Designing a nanobody against flagellar protein FlbT

The target is flagellar protein FlbT: MPLMLTLKPGERVILAGAVIKNGPTVSHLQIENQVTLLRQKDILTEIEATTPCKKIYLIVQLMYIGDGLNSELAQVYWDLVRDVLTAAPSTNDLISQISAYILNSSFYPALKVAKKLILYEEELIKHATTLG

The starting nanobody, numbered sequentially along its chain, is: DVQLVESGGGVVQPGGSLRLSCVASGYTSSIYPMGWYRQAPGKEREKVAHIVLRSLMSYADSAKGRFTISRDESKNTVYLQMNSLRPEDTAAYYCRARNLVGNRDYWGQGTLVTVSS

Predicted complex (target, then binder):
């Protein structure tokens, strides 16, 4: 079934590896085949990636919108994972899920779990701040 | 196509510093890994460091704490700041860039670093 995509004025989407910015009016698009798609709400910018778990999301995002896993992306991913697991061992279950999806080339599911990891990180930071 | 031009190599005493630059020209994406590799005489080429985007870096153990990779996307340039240089850092240093899509490799011509007293 075709995908119906409505873009707000100025909205960005990553479609089949291309970053597209909509013009000043609403656009209605029909995507007639399966392609990689990342809506603006799911796009993390580098400036926004201020925490280790956001950086994990960003690297998985690059795998998804590009040609998947390569040695350079993998090395950065595993370095980040090591640092996060060392600092917060309770992240292990979420990270294991992300890693399993990456190894199975299921990058969109990996990205969804990476979003959960960001939310978990935010809760850890919030609890640490309120206790101080 | 992407072309990479390295500069900044030279002869330096042990404990000294050098800053290597790699300028990328041609079609470039803001989303691709770039990095530095080196090859000493009689040895295999090895990774020194690479950077994805501006802030996602990975370093070889031999470089950690002494070398810093950075990127200025406005100049399409990647830098390697090398501090506390040792004779074993003597090598030809090569810039590498990789497209995120299509997995094409680009290599520079290399710049020679010699660390000797």

All structures and outcomes here are predicted by a model, and none has been measured.

Problem: The binder's L53, in CDR2, rests against target E46, L58 and L62, while its R54 makes a backbone hydrogen bond to E46. What happens with L53→D and R54→Y?

Solution: The design underperforms the starting nanobody by a wide margin in silico, and no reliable pose emerges. Aspartate plausibly suits neither the target's leucines nor its acidic E46, though the tyrosine may share the blame. The starting nanobody remains the template, the best design so far.

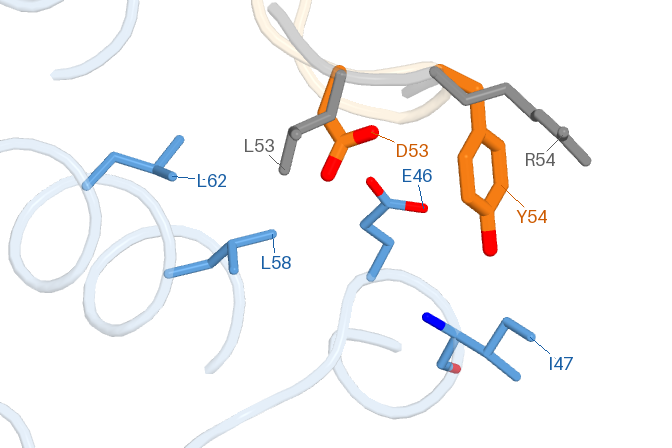
L53→D and R54→Y are shown near target E46, L58 and L62, with old side chains gray, new ones orange and target residues blue. Here and below, any dashes link polar atoms that lie close in one sampled model; the discussion ignores those that don't recur across predictions.

Problem: Binder H50, in CDR2, touches target E72 and Q75 and hydrogen-bonds to the E72 backbone. How does H50→Y fare alongside R54→H, at the backbone link to target E46?

Solution: It badly underperforms the template. H54 keeps the backbone bond, but Y50 retains only the packing on E72, and framework residue K47 loses its hold on target Q75. The larger ring may disrupt this polar cluster.

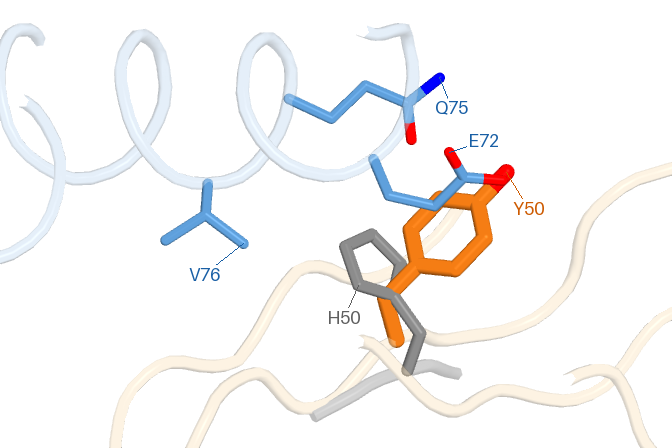
H50→Y is shown with target E72, Q75 and V76.

Problem: In the binder, V52 of CDR2 touches target L73, and R96 of CDR3 forms a salt bridge with target E72. What do V52→L and R96→K do?

Solution: Together they underperform in silico and are dropped. K96 preserves the salt bridge, and L52 reaches target E72, L73 and V76, so the contacts offer no clear explanation.

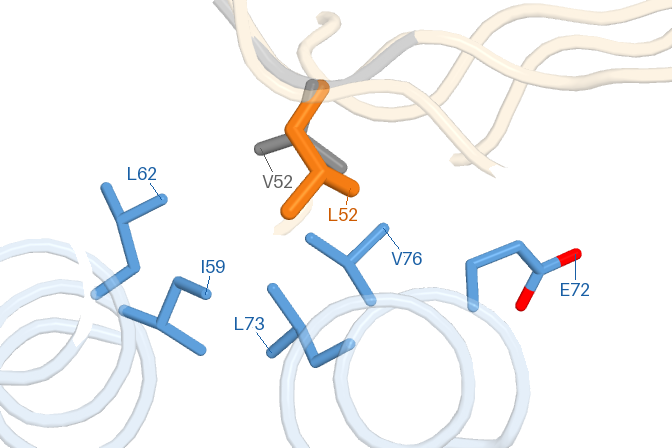
V52→L appears beside target E72, L73 and V76.

Problem: Binder R54 bonds to target E46 through its backbone, and S58, also in CDR2, hydrogen-bonds to target D79. What follows from R54→T with S58→Y?

Solution: This design outperforms the template in silico and replaces it. T54 keeps the backbone bond and adds a side-chain hydrogen bond to E46. Y58 lies against target Q75 and D79, while the binder's Y37 loses its hydrogen bond to target E72. The gain could come from the threonine hydroxyl, from the ring covering more of the target helix, or from both.

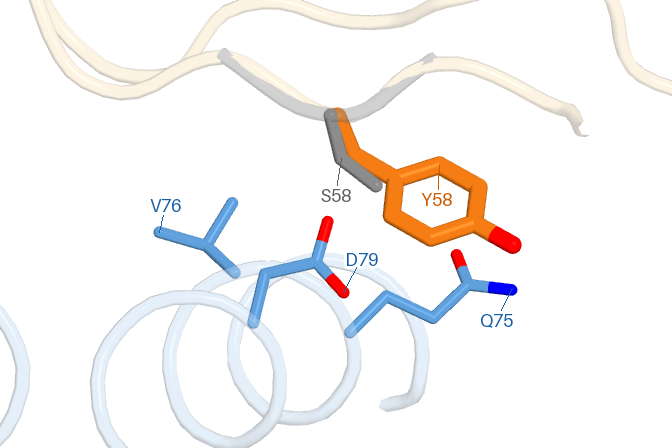
S58→Y is drawn with target Q75, V76 and D79.

Problem: The template's Y58 now lies on target Q75 and D79, and its V52 meets target L73. How does V52→L do when paired with Y58→R?

Solution: The pair underperforms severely. Yet R58 forms a salt bridge with D79 and bonds to the Q75 backbone, and L52 touches target L73 and V76. Binder L56 shifts from target L58 to I59. Both designs with L52 fall behind, which hints at crowding there, although neither tests it alone.

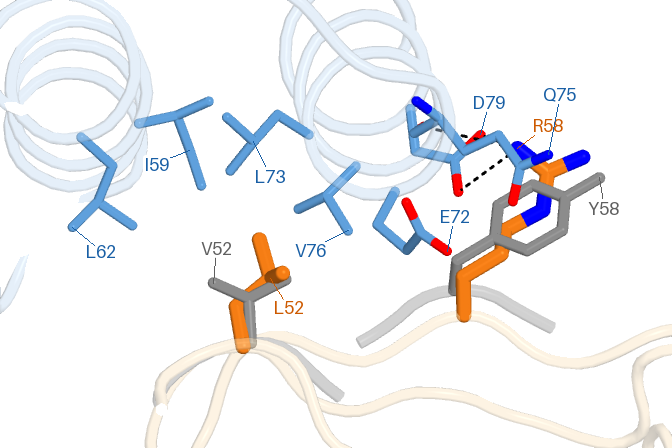
V52→L and Y58→R are shown among target L73, Q75, V76 and D79.

Problem: With binder Y58 against target Q75 and D79, and binder R96 paired with target E72, what is the effect of Y58→W and R96→P?

Solution: The result underperforms the template. W58 touches only Q75, and P96 makes no lasting contact. Further along CDR3, R98 loses its salt bridge to target E72, and V101 and G102 let go of target D67. Proline may reshape the loop as well as removing a charge.

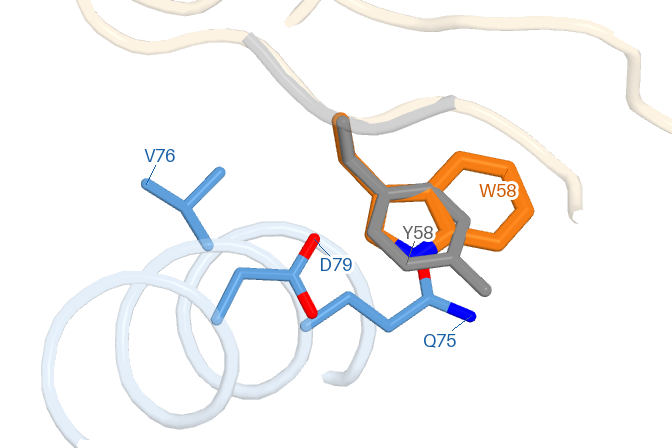
Y58→W is seen beside target Q75, V76 and D79.

Problem: Binder T54 holds target E46 by backbone and side chain, while binder Y58 covers target Q75 and D79. What comes of T54→H and Y58→I?

Solution: In silico the design underperforms by far, and it cannot be placed on the target with confidence. Every design with a ring at position 54 does poorly, suggesting a bad fit there, but the isoleucine may also contribute.

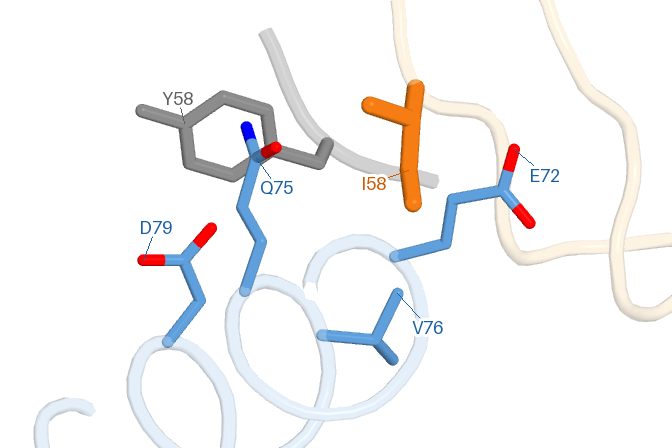
Y58→I is shown with target E72, Q75, V76 and D79.

Problem: The binder's Y32, in CDR1, has no stable contact, and its L56, in CDR2, touches target K55, L58 and V76. How do Y32→I and L56→F compare?

Solution: They outperform the template in silico, and both are carried forward. I32 reaches target L62, and F56 settles against target K55, V76 and L80. Binder V52 and Y58 also gain contact with V76, although K47 and H50 lose hydrogen bonds. Fuller nonpolar packing on the target's helices probably outweighs those losses, with the credit undivided between the mutations.

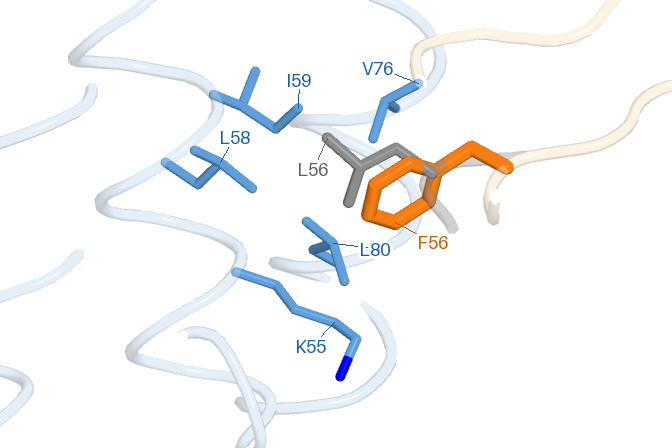
L56→F appears among target K55, L58, V76 and L80.

Problem: In the new template, F56 sits against target K55, V76 and L80, and N103 of CDR3 hydrogen-bonds to target N70. What about F56→G with N103→R?

Solution: This pair underperforms heavily and yields no trustworthy pose. Glycine removes the ring and makes the backbone more flexible, a likely cause, though the arginine's effect cannot be separated.

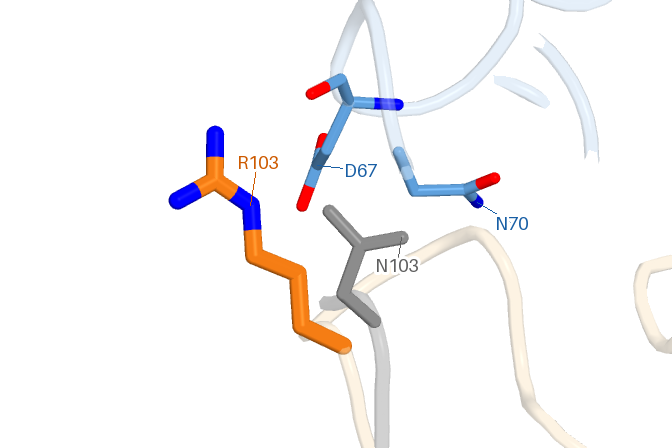
N103→R is shown near target D67 and N70, with the variant laid onto the template's pose.

Problem: Binder Y58 now touches target Q75 and V76 and hydrogen-bonds to D79, while binder R98 forms a salt bridge with target E72. Where do Y58→K and R98→N lead?

Solution: The design roughly matches the template in silico, so the template stays. K58 forms a salt bridge with D79, N98 bonds to target N70, and binder K47 pairs with E72. Binder L100 loses its backbone bond to target D67. The new polar contacts may offset those given up.

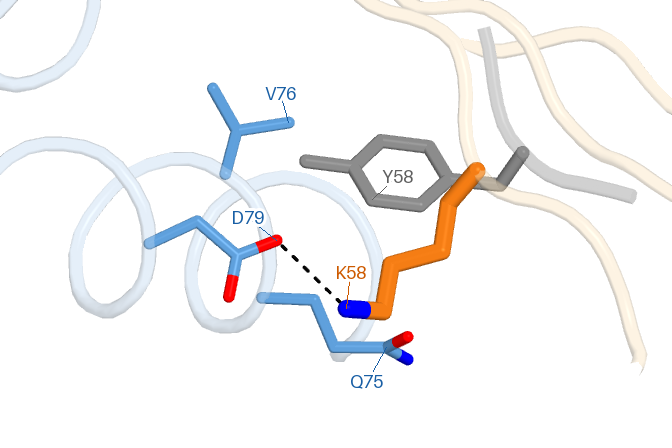
Y58→K is drawn beside target Q75, V76 and D79.

Problem: Binder I32 leans on target L62, and binder Y58 engages target Q75, V76 and D79. What results from I32→P and Y58→N?

Solution: The mutations underperform in silico. N58 keeps Q75 and the D79 hydrogen bond but misses V76, and P32 has no persistent contact. Binder K47 and H50 regain their hydrogen bonds, which apparently does not make up for the lost nonpolar packing.

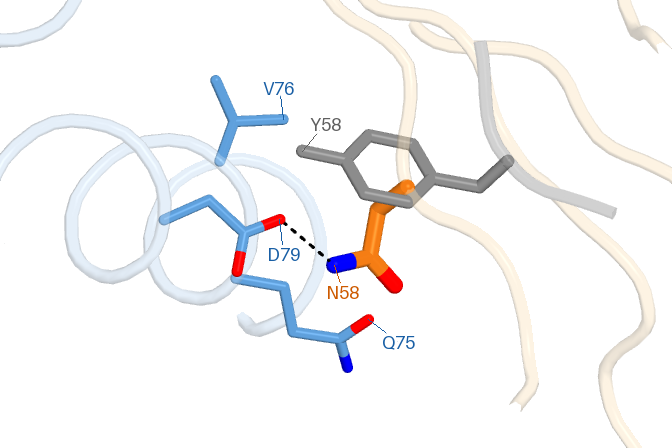
Y58→N is shown against target Q75, V76 and D79.

Problem: S30, in the binder's CDR1, only grazes target G17. How does S30→L fare with Y58→L, which replaces the ring on target Q75, V76 and D79?

Solution: It comes out about level with the template and is not kept. L30 touches target V19. The binder's L58 meets target E72, Q75 and V76 without a bond to D79, and its K47 picks up target S71 and E72. Tyrosine therefore seems replaceable in this setting.

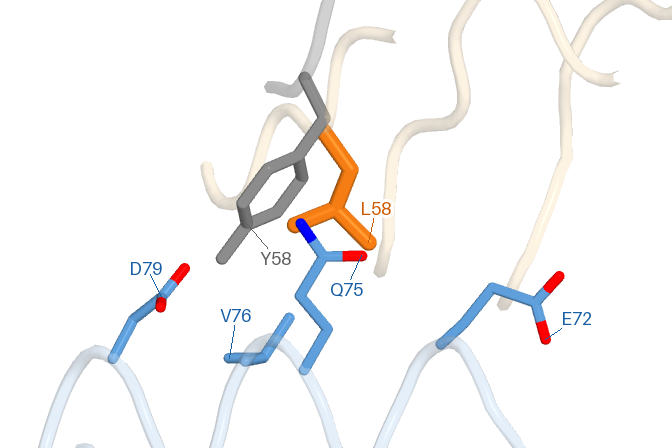
Y58→L appears with target E72, Q75, V76 and D79.

Problem: Binder L53 nestles against target E46, L58 and L62. What if L53→I accompanies Y58→L, the same mutation opposite target Q75, V76 and D79?

Solution: The design underperforms drastically, with no dependable pose. Since Y58→L is tolerated alongside S30→L, suspicion falls on position 53. Isoleucine branches closer to the backbone than leucine and may not fit the same space.

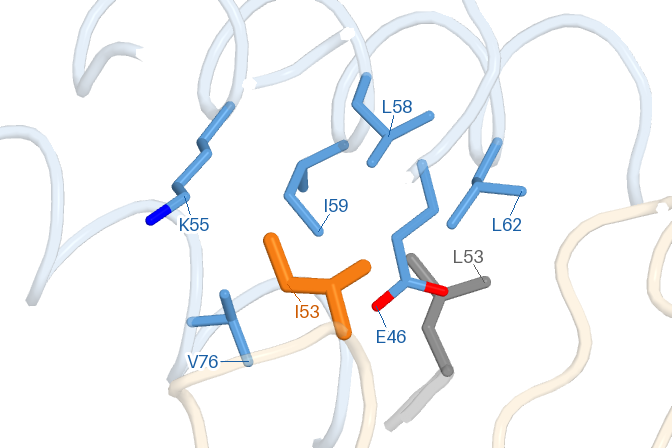
L53→I is shown among target E46, L58 and L62.

Problem: Binder S30 brushes target G17, and the backbone of G102, in CDR3, hydrogen-bonds to target D67. What do S30→E and G102→K change?

Solution: Performance in silico is essentially unchanged, and the template stands. E30 still only skims G17, K102 has no steady partner, and binder R98 loses its salt bridge to target E72. Neither lost interaction appears essential.

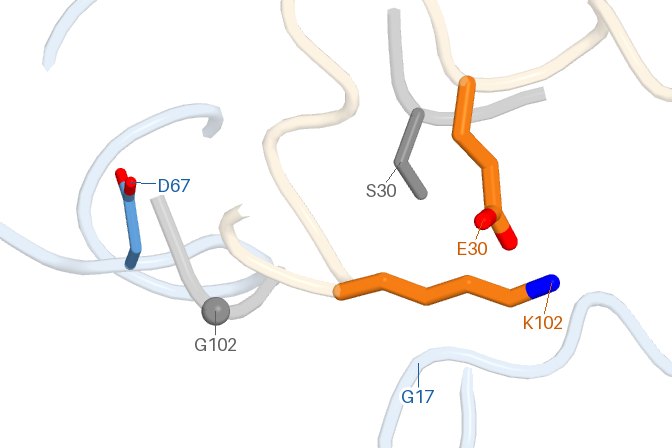
S30→E and G102→K are drawn with target G17 and D67.

Problem: Binder V52 and Y58 both touch target V76, and Y58 also engages target Q75 and D79. How does a design with V52→N and Y58→S do?

Solution: It greatly underperforms the template, and its placement is uncertain. Small polar side chains probably cover the nonpolar V76 poorly, and a buried asparagine could lack hydrogen-bond partners.

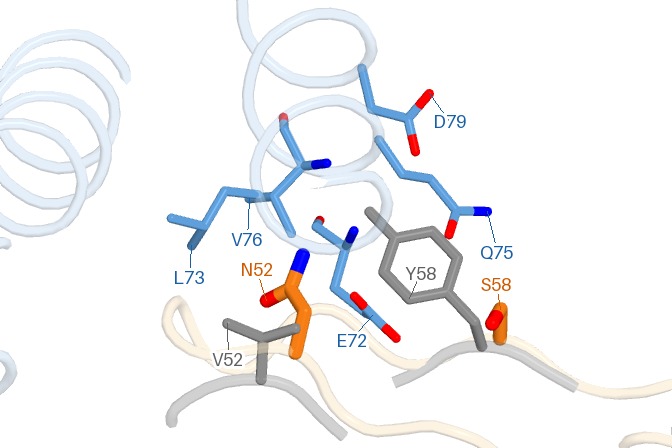
V52→N and Y58→S are shown near target Q75, V76 and D79, with the variant laid onto the template's pose.

Problem: Binder F56 contacts target K55, V76 and L80, while binder Y58 lies on target Q75 and V76 and bonds to D79. What happens when F56→Y and Y58→F move a hydroxyl from one ring to the other?

Solution: The swap underperforms by a large margin in silico, and the nanobody adopts a different pose. Y56 touches V76 and D79, leaving K55 and L80, while F58 meets target E72, Q75 and V76 without the D79 bond. Because leucine at binder position 58 also forgoes that bond and is tolerated, the added hydroxyl at 56 is the likelier cause.

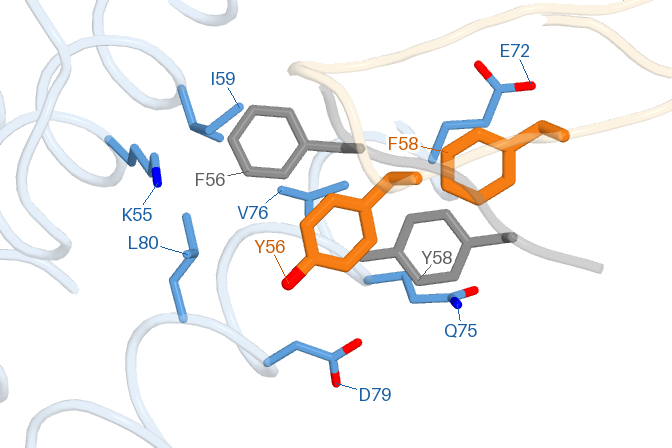
F56→Y and Y58→F appear among target K55, Q75, V76, D79 and L80.

Problem: In CDR3, L100 touches target L62 and L73 and makes a backbone-to-backbone bond with target D67, which the G102 backbone also bonds to. What is the outcome of L100→I and G102→E?

Solution: The design outperforms the template in silico and takes its place. I100 keeps the backbone bond and rests on target L62 and G66, while E102 makes no stable contact. The binder's framework K75 gains a salt bridge with target E46, and its R98 loses the one with target E72. Isoleucine may seat CDR3 better against the target loop, but the contacts do not settle the cause.

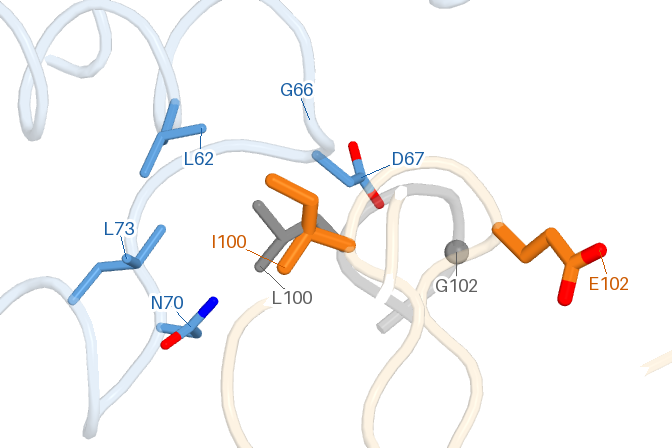
L100→I and G102→E are shown with target L62, G66, D67 and L73.

This last template is the best design overall, carrying Y32→I, R54→T, L56→F, S58→Y, L100→I and G102→E. It far outperforms the starting nanobody in silico, and its interface is predicted with confidence.

Its sequence is: DVQLVESGGGVVQPGGSLRLSCVASGYTSSIIPMGWYRQAPGKEREKVAHIVLTSFMYYADSAKGRFTISRDESKNTVYLQMNSLRPEDTAAYYCRARNIVENRDYWGQGTLVTVSS

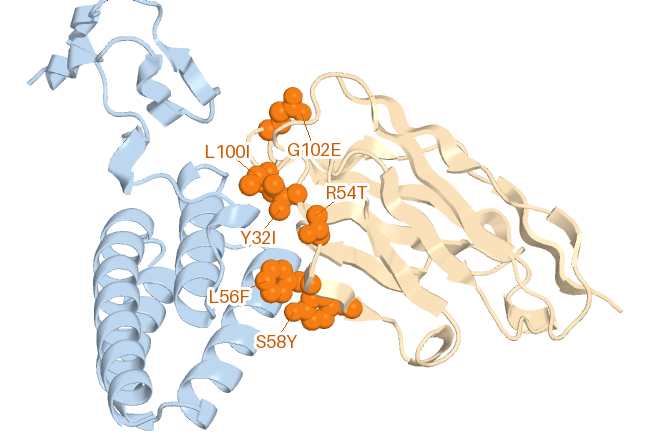
The whole final complex is shown with the target pale blue, the binder pale orange and the side chains that differ from the start as orange spheres.

Against FlbT, the predictions favor close nonpolar packing on the target's helices, carried mainly by CDR2. They prefer a compact valine at binder position 52 against target V76, leucine at 53 against target L58 and L62, and phenylalanine at 56 against target K55, V76 and L80. Isoleucines at binder positions 32 and 100 also cover target L62.

Around that core, the favored binder has threonine at 54 bonding to target E46, histidine at 50 beside target E72 and Q75, arginine at 96 paired with E72, and a backbone bond from 100 to target D67. Tyrosine at 58 combines packing with a bond to target D79, though designs with lysine or leucine there keep pace. Binder positions 30, 98 and 102 appear tolerant.

The mutations come in pairs, so individual blame is an inference. With that caution, the predictions argue against enlarging binder position 50 or 52, making 52 polar, charging or rebranching 53, putting a ring at 54, removing or hydroxylating the ring at 56, and placing proline at 32 or 96.